The surface to keep in mind lies near the C-terminus of our target, a putative endonuclease from Bacteroidota. It is built from helices and their adjoining loops, and it mixes hydrophobic and aromatic side chains with charged ones. A 90-residue minibinder covered it with two helices, and we will follow a ranked series of its variants. Every structure and every effect on binding here was computed from a model of the interface, and none was measured.

The target sequence: MHTVYILFSEKLDRFYTGETTDLDKRIAFHMDSPANKFTAKAKDWKLFLQFQCECKPQALKIERHIKNMKSKTYIRNLLKYPEIIDKLKKEYPC

The starting binder: QKEYREAIEDAMRGLLILLKVAESSKSKERRRNLLKVALKKAKLLIKKLLKKEKSKRKRLRALAQNIRKSIRRDGSKKQIRKNIRQAKKI

Structure prediction before any mutation:
Amino acid sequence: MHTVYILFSEKLDRFYTGETTDLDKRIAFHMDSPANKFTAKAKDWKLFLQFQCECKPQALKIERHIKNMKSKTYIRNLLKYPEIIDKLKKEYPC
Amino acid sequence: QKEYREAIEDAMRGLLILLKVAESSKSKERRRNLLKVALKKAKLLIKKLLKKEKSKRKRLRALAQNIRKSIRRDGSKKQIRKNIRQAKKI
């Protein structure tokens, strides 16, 4: 099962978007390892939003879409209006 | 380049999705809020276009003006449907 996830750091006032097949393992990696230079900049990353995709290509394309919007407002609206996620899955089908 | 094209396509899809979610919302407040987000995204997209894309820029400016009208009409679903049709042609 392919998960798109978004972390938020209050310290940095920034979102991080990623994709994984094991969210718990991936979050632990971000908290315990400096390997990801972006998430290593803070220790207060919290899960903001996650959702499952039907296939890896869909998850990767939606991740790319969210990153390309480069908009905190858009990311907040994904939580406020979950219908946006449903339409994203239809726009990036398997 | 390929990266530029993908970024513009993603932004256009995001704009269309915002309009479609607004159209399907039963709340006037939600429709207006989503339209305001869509308007902001349309303006940002206009700035991201290469100068040579004059036709697409012109059509996006027209769309932004019509989204502004939809906001002034309290998120009229009829107007939002016109915005959606217009956006699909861009």
């Amino acid at each position: 099962m392919h998960t798109v996830y978004i972390l938020f750091s209050e310290k940095l006032d920034r979102f991080y978007t990623g994709e994984t097949t094991d969210l718990d393992k991936r979050i632990a990696f971000h908290m315990d390892s400096p390997a990801n230079k972006f998430t290593a900049k803070a220790k207060d990353w919290k899960l903001f939003l996650q959702f499952q995709c039907e296939c890896k290509p869909q998850a990767l394309k939606i991740e790319r879409h969210i990153k390309n919007m480069k908009s905190k407002t858009y990311i907040r609206n994904l939580l406020k209006y979950p219908e946006i996620i449903d339409k994203l899955k239809k726009e990036y089908p398997c | 380049q390929k990266e530029y094209r993908e970024a513009i396509e993603d932004a256009m899809r995001g704009l269309l999705i915002l309009l479609k979610v607004a159209e399907s919302s039963k709340s006037k407040e939600r429709r207006r809020n989503l339209l305001k987000v869509a308007l902001k995204k349309a303006k940002l997209l206009i700035k991201k276009l290469l100068k040579k894309e004059k036709s697409k820029r012109k059509r996006l400016r027209a769309l932004a003006q019509n989204i502004r009208k939809s906001i002034r009409r309290d998120g009229s679903k009829k107007q939002i449907r016109k915005n959606i049709r217009q956006a699909k042609k861009i």

At the start, binder helix 1 ran from the target's Arg64, His65 and Asn68 across to its Ile84, Lys87, Leu88 and Glu91. Helix 2 lay against the target's Met69, Thr73 and Tyr81. Each trial was made on the best design up to that point, which I will call the parent, and compared with it.

## Trial 1: Position 20

We begin in helix 1 with p.Lys20Glu, which ranked far better. The binder's lysine had formed a salt bridge with target Glu91 while lying against another positive residue, target Lys87. Glutamate kept the Lys87 contact but now had a like charge nearby in Glu91. One reading is that complementing Lys87 mattered more here than pairing with Glu91. This variant became the parent.

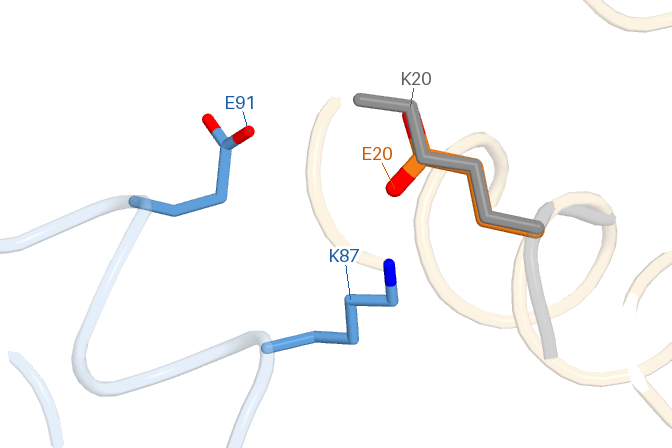
Here is p.Lys20Glu, with the old side chain in gray, the new one in orange, and target residues Lys87 and Glu91 in blue. Throughout, dashed lines are the polar contacts of just the one model drawn; the text follows the consensus of the predictions, so the two can differ.

## Trial 2: Position 37

In helix 2, p.Val37Arg was computed to be strongly unfavorable. The binder's valine had rested against target Thr73. The variant could not be placed reliably on the target, so I can only suggest that a long, charged side chain suited this spot poorly.

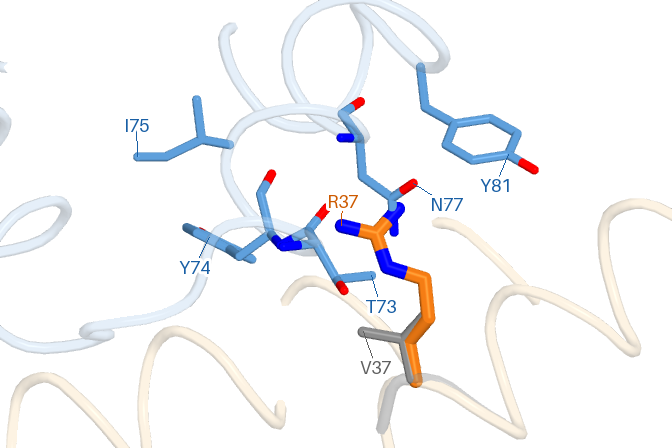
The p.Val37Arg variant is overlaid on the parent's pose, near target Thr73, Tyr74, Asn77 and Tyr81.

## Trial 3: Position 21

Predicted binding fell sharply with p.Val21Phe. Binder Val21 had nestled among the target's Glu83, Ile84 and Lys87. Phenylalanine is also hydrophobic but much larger, and may not have fitted. With no dependable model of the complex, that remained an inference.

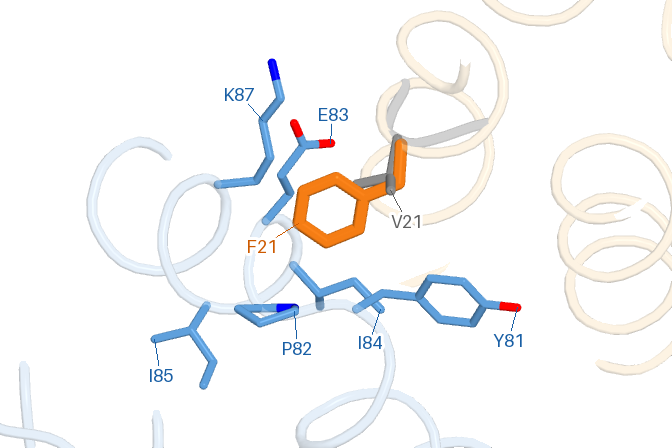
The p.Val21Phe variant is laid onto the parent's pose, beside target Glu83, Ile84 and Lys87.

## Trial 4: Positions 10 and 18

The helix 1 pair p.Asp10Leu/p.Leu18Ile ranked far worse. Consider what binder Asp10 had been doing: it made a salt bridge to target Arg64, a backbone hydrogen bond with His65, and hydrogen bonds to Asn68 and Tyr92. Binder Leu18 had leaned on target Tyr74. A leucine side chain cannot replace a carboxylate's polar bonds, which makes position 10 the natural suspect. However, the two mutations came together, and the variant's binding geometry was uncertain.

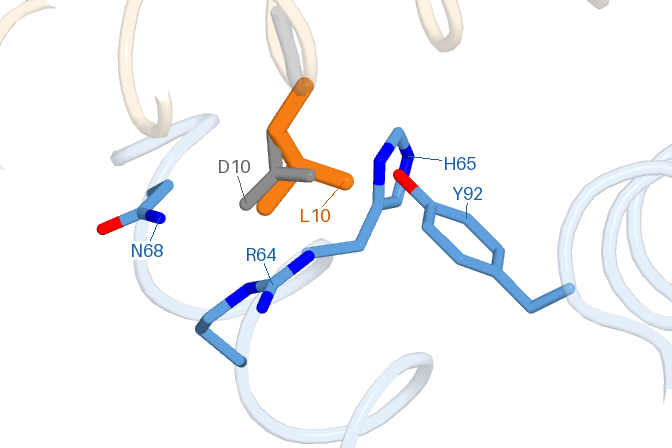
The p.Asp10Leu mutation is superimposed on the parent's pose, among target Arg64, His65, Asn68 and Tyr92.

## Trial 5: Position 15

With p.Leu15Ile, predicted binding improved. Neither side chain at this helix 1 position made a consistent contact with the target, so the contacts do not explain the gain. Ile15 joined Glu20 in the parent.

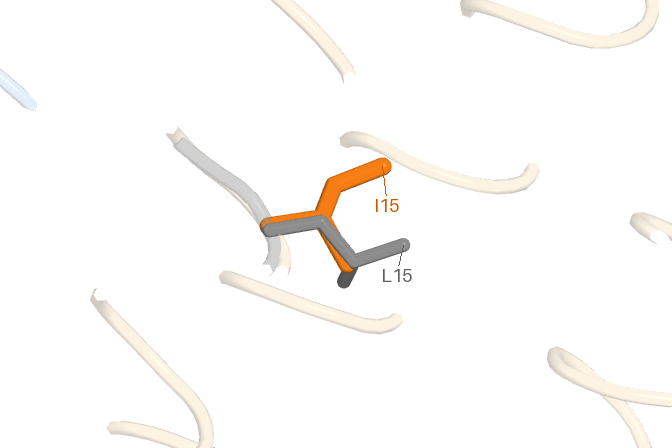
The p.Leu15Ile mutation is shown with no target residue close enough to draw.

## Trial 6: Position 41

Back in helix 2, p.Lys41Leu was computed to be favorable. The binder's lysine had touched target Met69 and hydrogen-bonded to its backbone. Leucine gave up that bond and settled against both Met69 and Tyr74, plausibly a better match for their nonpolar surfaces. Elsewhere, binder Leu18 reached target Ile84 and binder Lys40 bonded to target Thr73, while Glu6 and Asp10 of the binder lost some packing. Leu41 was carried forward.

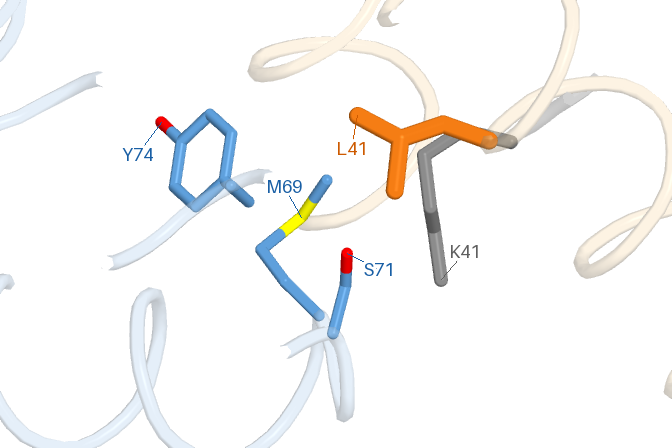
The p.Lys41Leu mutation appears beside target Met69, Ser71 and Tyr74.

## Trial 7: Position 10

The single mutation p.Asp10Tyr ranked worse. Tyrosine lay against target His65 and Asn68, but offered Arg64 a hydrogen bond in place of a salt bridge. The aspartate's hydrogen bonds with target His65, Asn68 and Tyr92 disappeared. This suggests that a compact, negative group served that polar cluster better than a neutral ring.

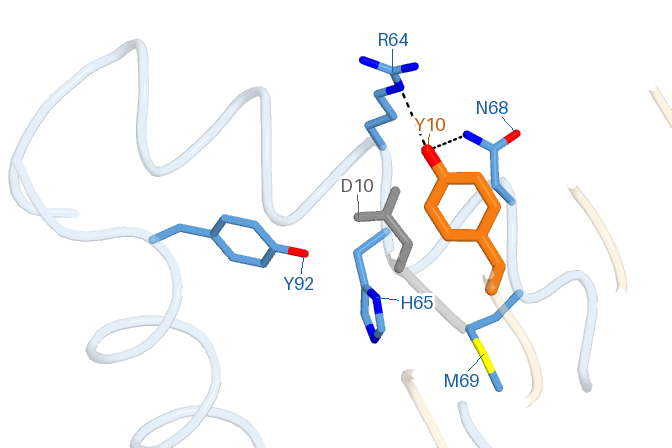
The p.Asp10Tyr mutation is shown with target Arg64, His65, Asn68, Met69 and Tyr92.

## Trial 8: Position 40

Predicted binding was essentially unchanged by p.Lys40Arg in helix 2. Arginine hydrogen-bonded to target Thr73 just as lysine had, so either long, positive donor seemed able to do the job. Contacts gained along helix 1 brought no clear advantage, and the parent kept Lys40.

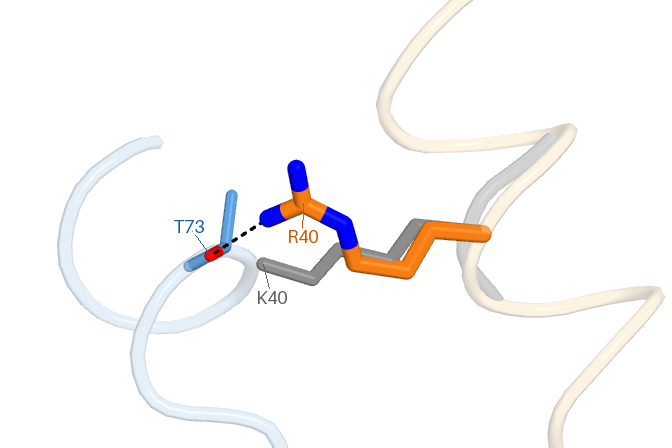
The p.Lys40Arg mutation is drawn next to target Thr73.

## Trial 9: Positions 7 and 33

With one mutation in each helix, p.Ala7Ser/p.Asn33Phe reduced predicted binding. Binder Ala7 had sat against target Asn68, which serine only grazed. Binder Asn33 had just brushed target Lys80 and Tyr81, whereas phenylalanine made fuller contact with Tyr81. Meanwhile, the binder's Leu18, Lys40 and Leu41 lost their respective contacts with target Ile84, Thr73 and Tyr74. Those losses may have outweighed the new aromatic packing, but we cannot assign them to either mutation.

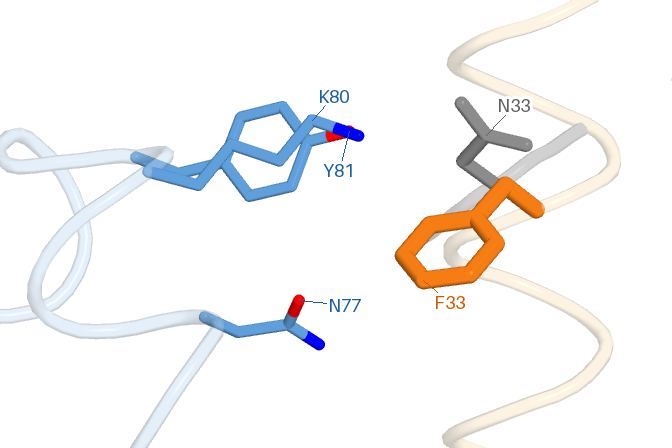
The p.Asn33Phe mutation appears with target Asn77, Lys80 and Tyr81.

## Trial 10: Positions 17 and 30

The combination p.Ile17Tyr/p.Arg30Leu was computed to be highly unfavorable. In helix 1, Ile17 had fitted among target Ile84, Lys87, Leu88 and Glu91, and tyrosine exchanged the Ile84 contact for His65. In helix 2, Leu30 touched target Asn77, Tyr81 and Ile84, but could not keep arginine's salt bridge to Glu83. The whole binder shifted, separating its Asp10 from target His65 and breaking the salt bridge from its Glu6 to target Arg64. Added bulk, lost charge or both could have been responsible.

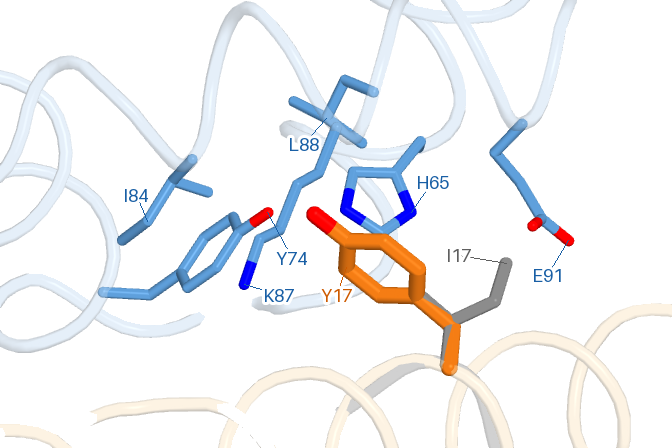
The p.Ile17Tyr mutation is shown with the old binder laid onto the new pose, near target His65, Ile84, Lys87, Leu88 and Glu91.

## Trial 11: Position 7

Next came p.Ala7Leu, which ranked about level with the parent. Leucine met target Asn68 as alanine had. There was apparently room for a larger side chain but little to gain from it, and Ala7 stayed.

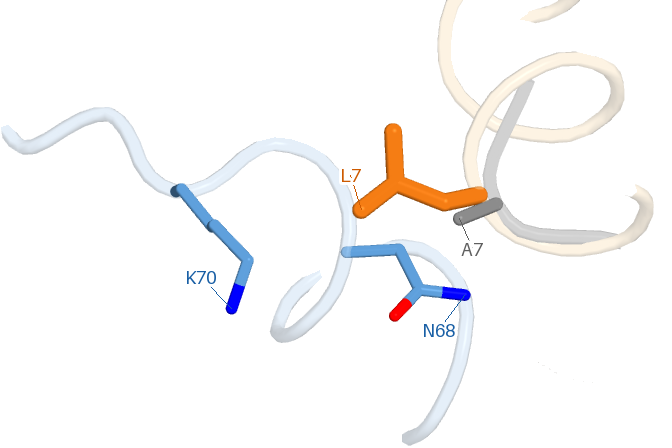
The p.Ala7Leu mutation is drawn with target Asn68 and Lys70.

## Trial 12: Positions 13 and 37

Predicted binding was greatly reduced by p.Arg13Gln/p.Val37Tyr. In helix 1, Arg13 had formed a salt bridge with target Glu91 and lain against Tyr92, although close to the positive Arg64. Glutamine touched target His65 and held Glu91 through a hydrogen bond instead. Binder Tyr37 spread across target Thr73, Asn77 and Tyr81, while binder Ile17 and Leu18 lost contact with target Glu91 and Tyr74, respectively. The missing charge and the larger ring are both plausible causes, and this trial did not separate them.

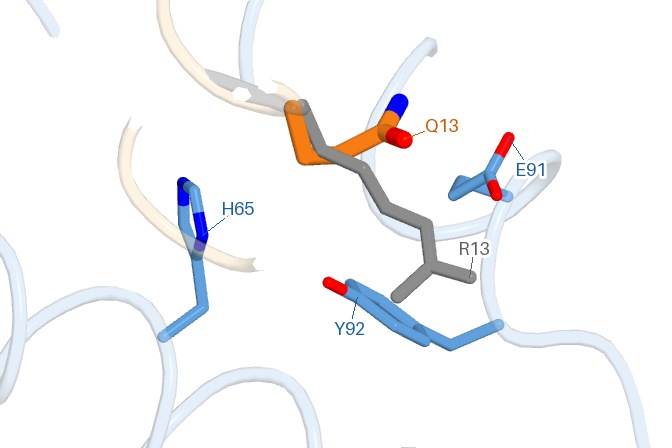
The p.Arg13Gln mutation appears beside target His65, Glu91 and Tyr92.

## Trial 13: Positions 7 and 40

The pair p.Ala7Leu/p.Lys40Asn was computed to be roughly neutral. Binder Leu7 only skimmed target Asn68 and Lys70, and Asn40 lost the hydrogen bond to target Thr73 without finding another steady partner. Since Leu7 alone had made little difference, that bond was probably dispensable. Neither mutation was kept.

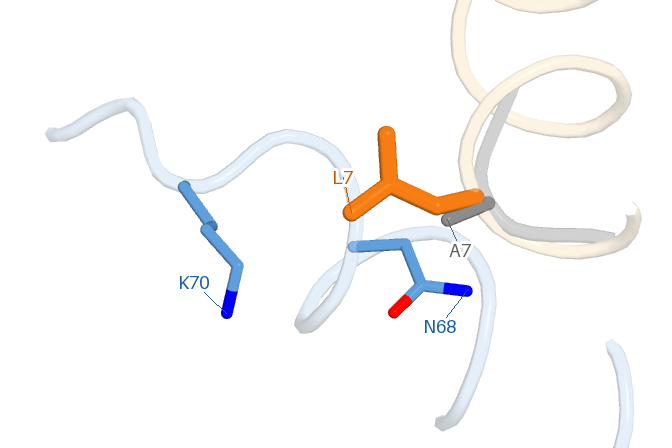
The p.Ala7Leu mutation from this pair is shown near target Asn68 and Lys70.

## Trial 14: Position 41

The variant p.Leu41Phe ranked far below the parent. Phenylalanine retained leucine's contacts with target Met69 and Tyr74 and added Ser71, so the contacts alone do not account for the drop. The rigid ring may have been too bulky to sit comfortably there.

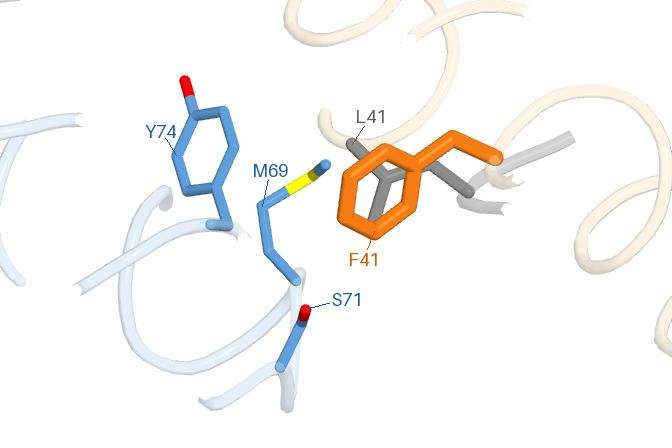
The p.Leu41Phe mutation is drawn among target Met69, Ser71 and Tyr74.

## Trial 15: Position 13

For p.Arg13Trp, the computed effect was strongly unfavorable. Tryptophan rested on target Glu91, but lost both the salt bridge to it and the contact with Tyr92. Notice that removing the like charge near target Arg64 did not compensate. Arginine's partnerships seem to have been worth more than that repulsion cost.

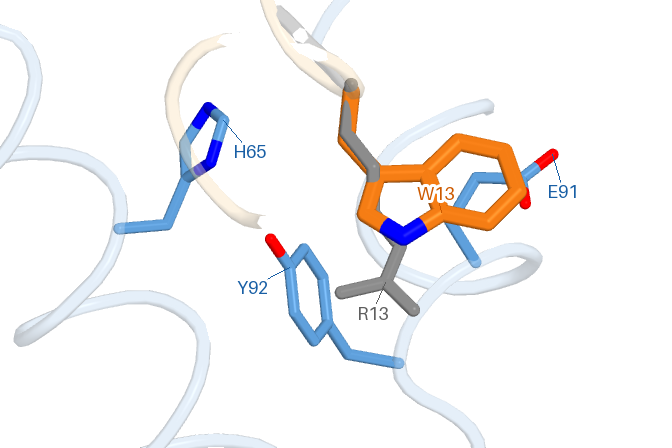
The p.Arg13Trp mutation is shown with target His65, Glu91 and Tyr92.

## Trial 16: Positions 41 and 48

Two helix 2 mutations, p.Leu41Val/p.Lys48Arg, improved predicted binding. Valine stayed against target Met69 but no longer reached Tyr74. Binder Lys48 had simply been a like charge near target Lys70, whereas arginine lay along that residue and hydrogen-bonded to the backbone of target Asn68. Binder Glu20 also gained a salt bridge to target Lys87. Arginine's new contacts may have offset the smaller side chain at 41, although neither mutation was tested alone. Both entered the parent.

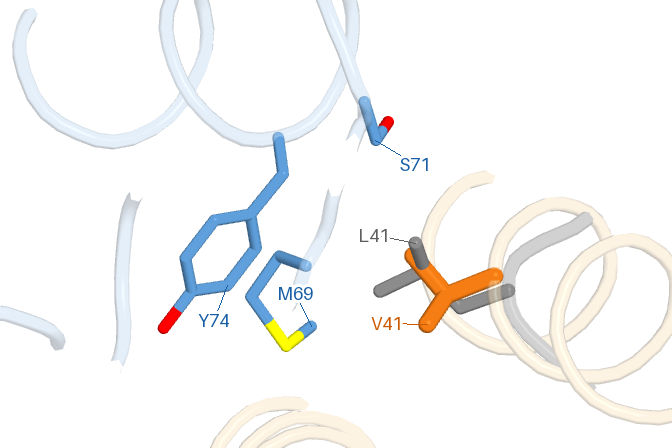
The p.Leu41Val mutation appears with target Met69, Ser71 and Tyr74.

## Trial 17: Positions 10 and 20

Two helix 1 mutations, p.Asp10Thr/p.Glu20Gln, ranked worse. Threonine still touched target His65 and Asn68 but lacked aspartate's hydrogen bonds and its salt bridge to Arg64. Glutamine stayed against target Lys87 without pairing charges. Each mutation removed an acid facing a basic target residue, so either or both may have contributed.

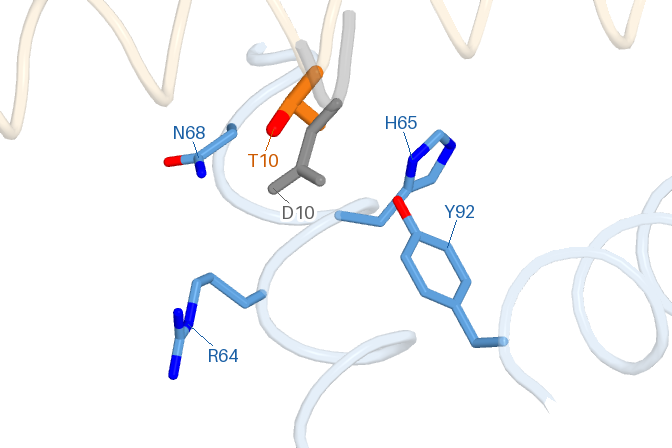
The p.Asp10Thr mutation is drawn among target Arg64, His65, Asn68 and Tyr92.

## The resulting design

The best design overall came from trial 16. It carried p.Leu15Ile/p.Lys20Glu/p.Lys41Val/p.Lys48Arg relative to the start, ranked far better than that design, and had a confidently predicted interface.

Its sequence: QKEYREAIEDAMRGILILLEVAESSKSKERRRNLLKVALKVAKLLIKRLLKKEKSKRKRLRALAQNIRKSIRRDGSKKQIRKNIRQAKKI

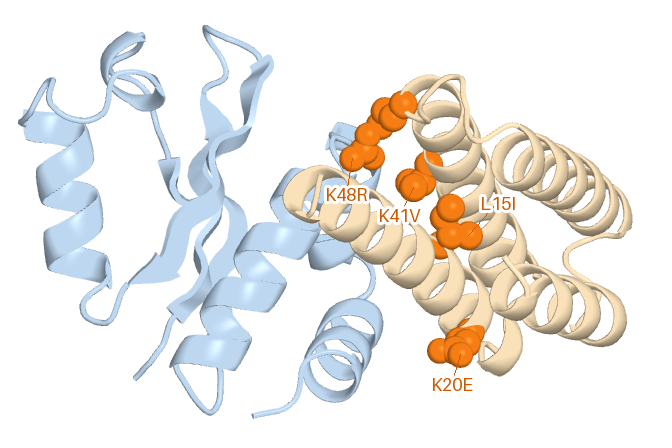
The final complex shows the target in pale blue and the binder in pale orange, with side chains that differ from the start as orange spheres.

So what did this target want from a binder? Along helix 1, the predictions favored complementary charges: Asp10 in the polar cluster around target Arg64, Arg13 against target Glu91 and Tyr92, and Glu20 beside target Lys87. Among these, the aliphatic Ile17, Leu18 and Val21 covered the patch around target Tyr74, Ile84 and Leu88. Isoleucine was also preferred at binder position 15, for reasons the contacts did not reveal.

Along helix 2, the predictions favored modest hydrophobic side chains, with valine at 37 against target Thr73 and an aliphatic residue at 41 against target Met69. That meant leucine or, better still, valine accompanied by Arg48. Binder Arg30 retained its pairing with target Glu83, though it was never tested alone, and binder positions 7 and 40 tolerated some variation.

The predictions argued against removing the charges at binder positions 10 and 13, placing arginine at 37, or putting aromatic rings at 21 and 41. Rings at 17, 33 and 37 were also suspect, though only from paired mutations. On this surface, matching charge and size appeared to count for more than touching additional residues.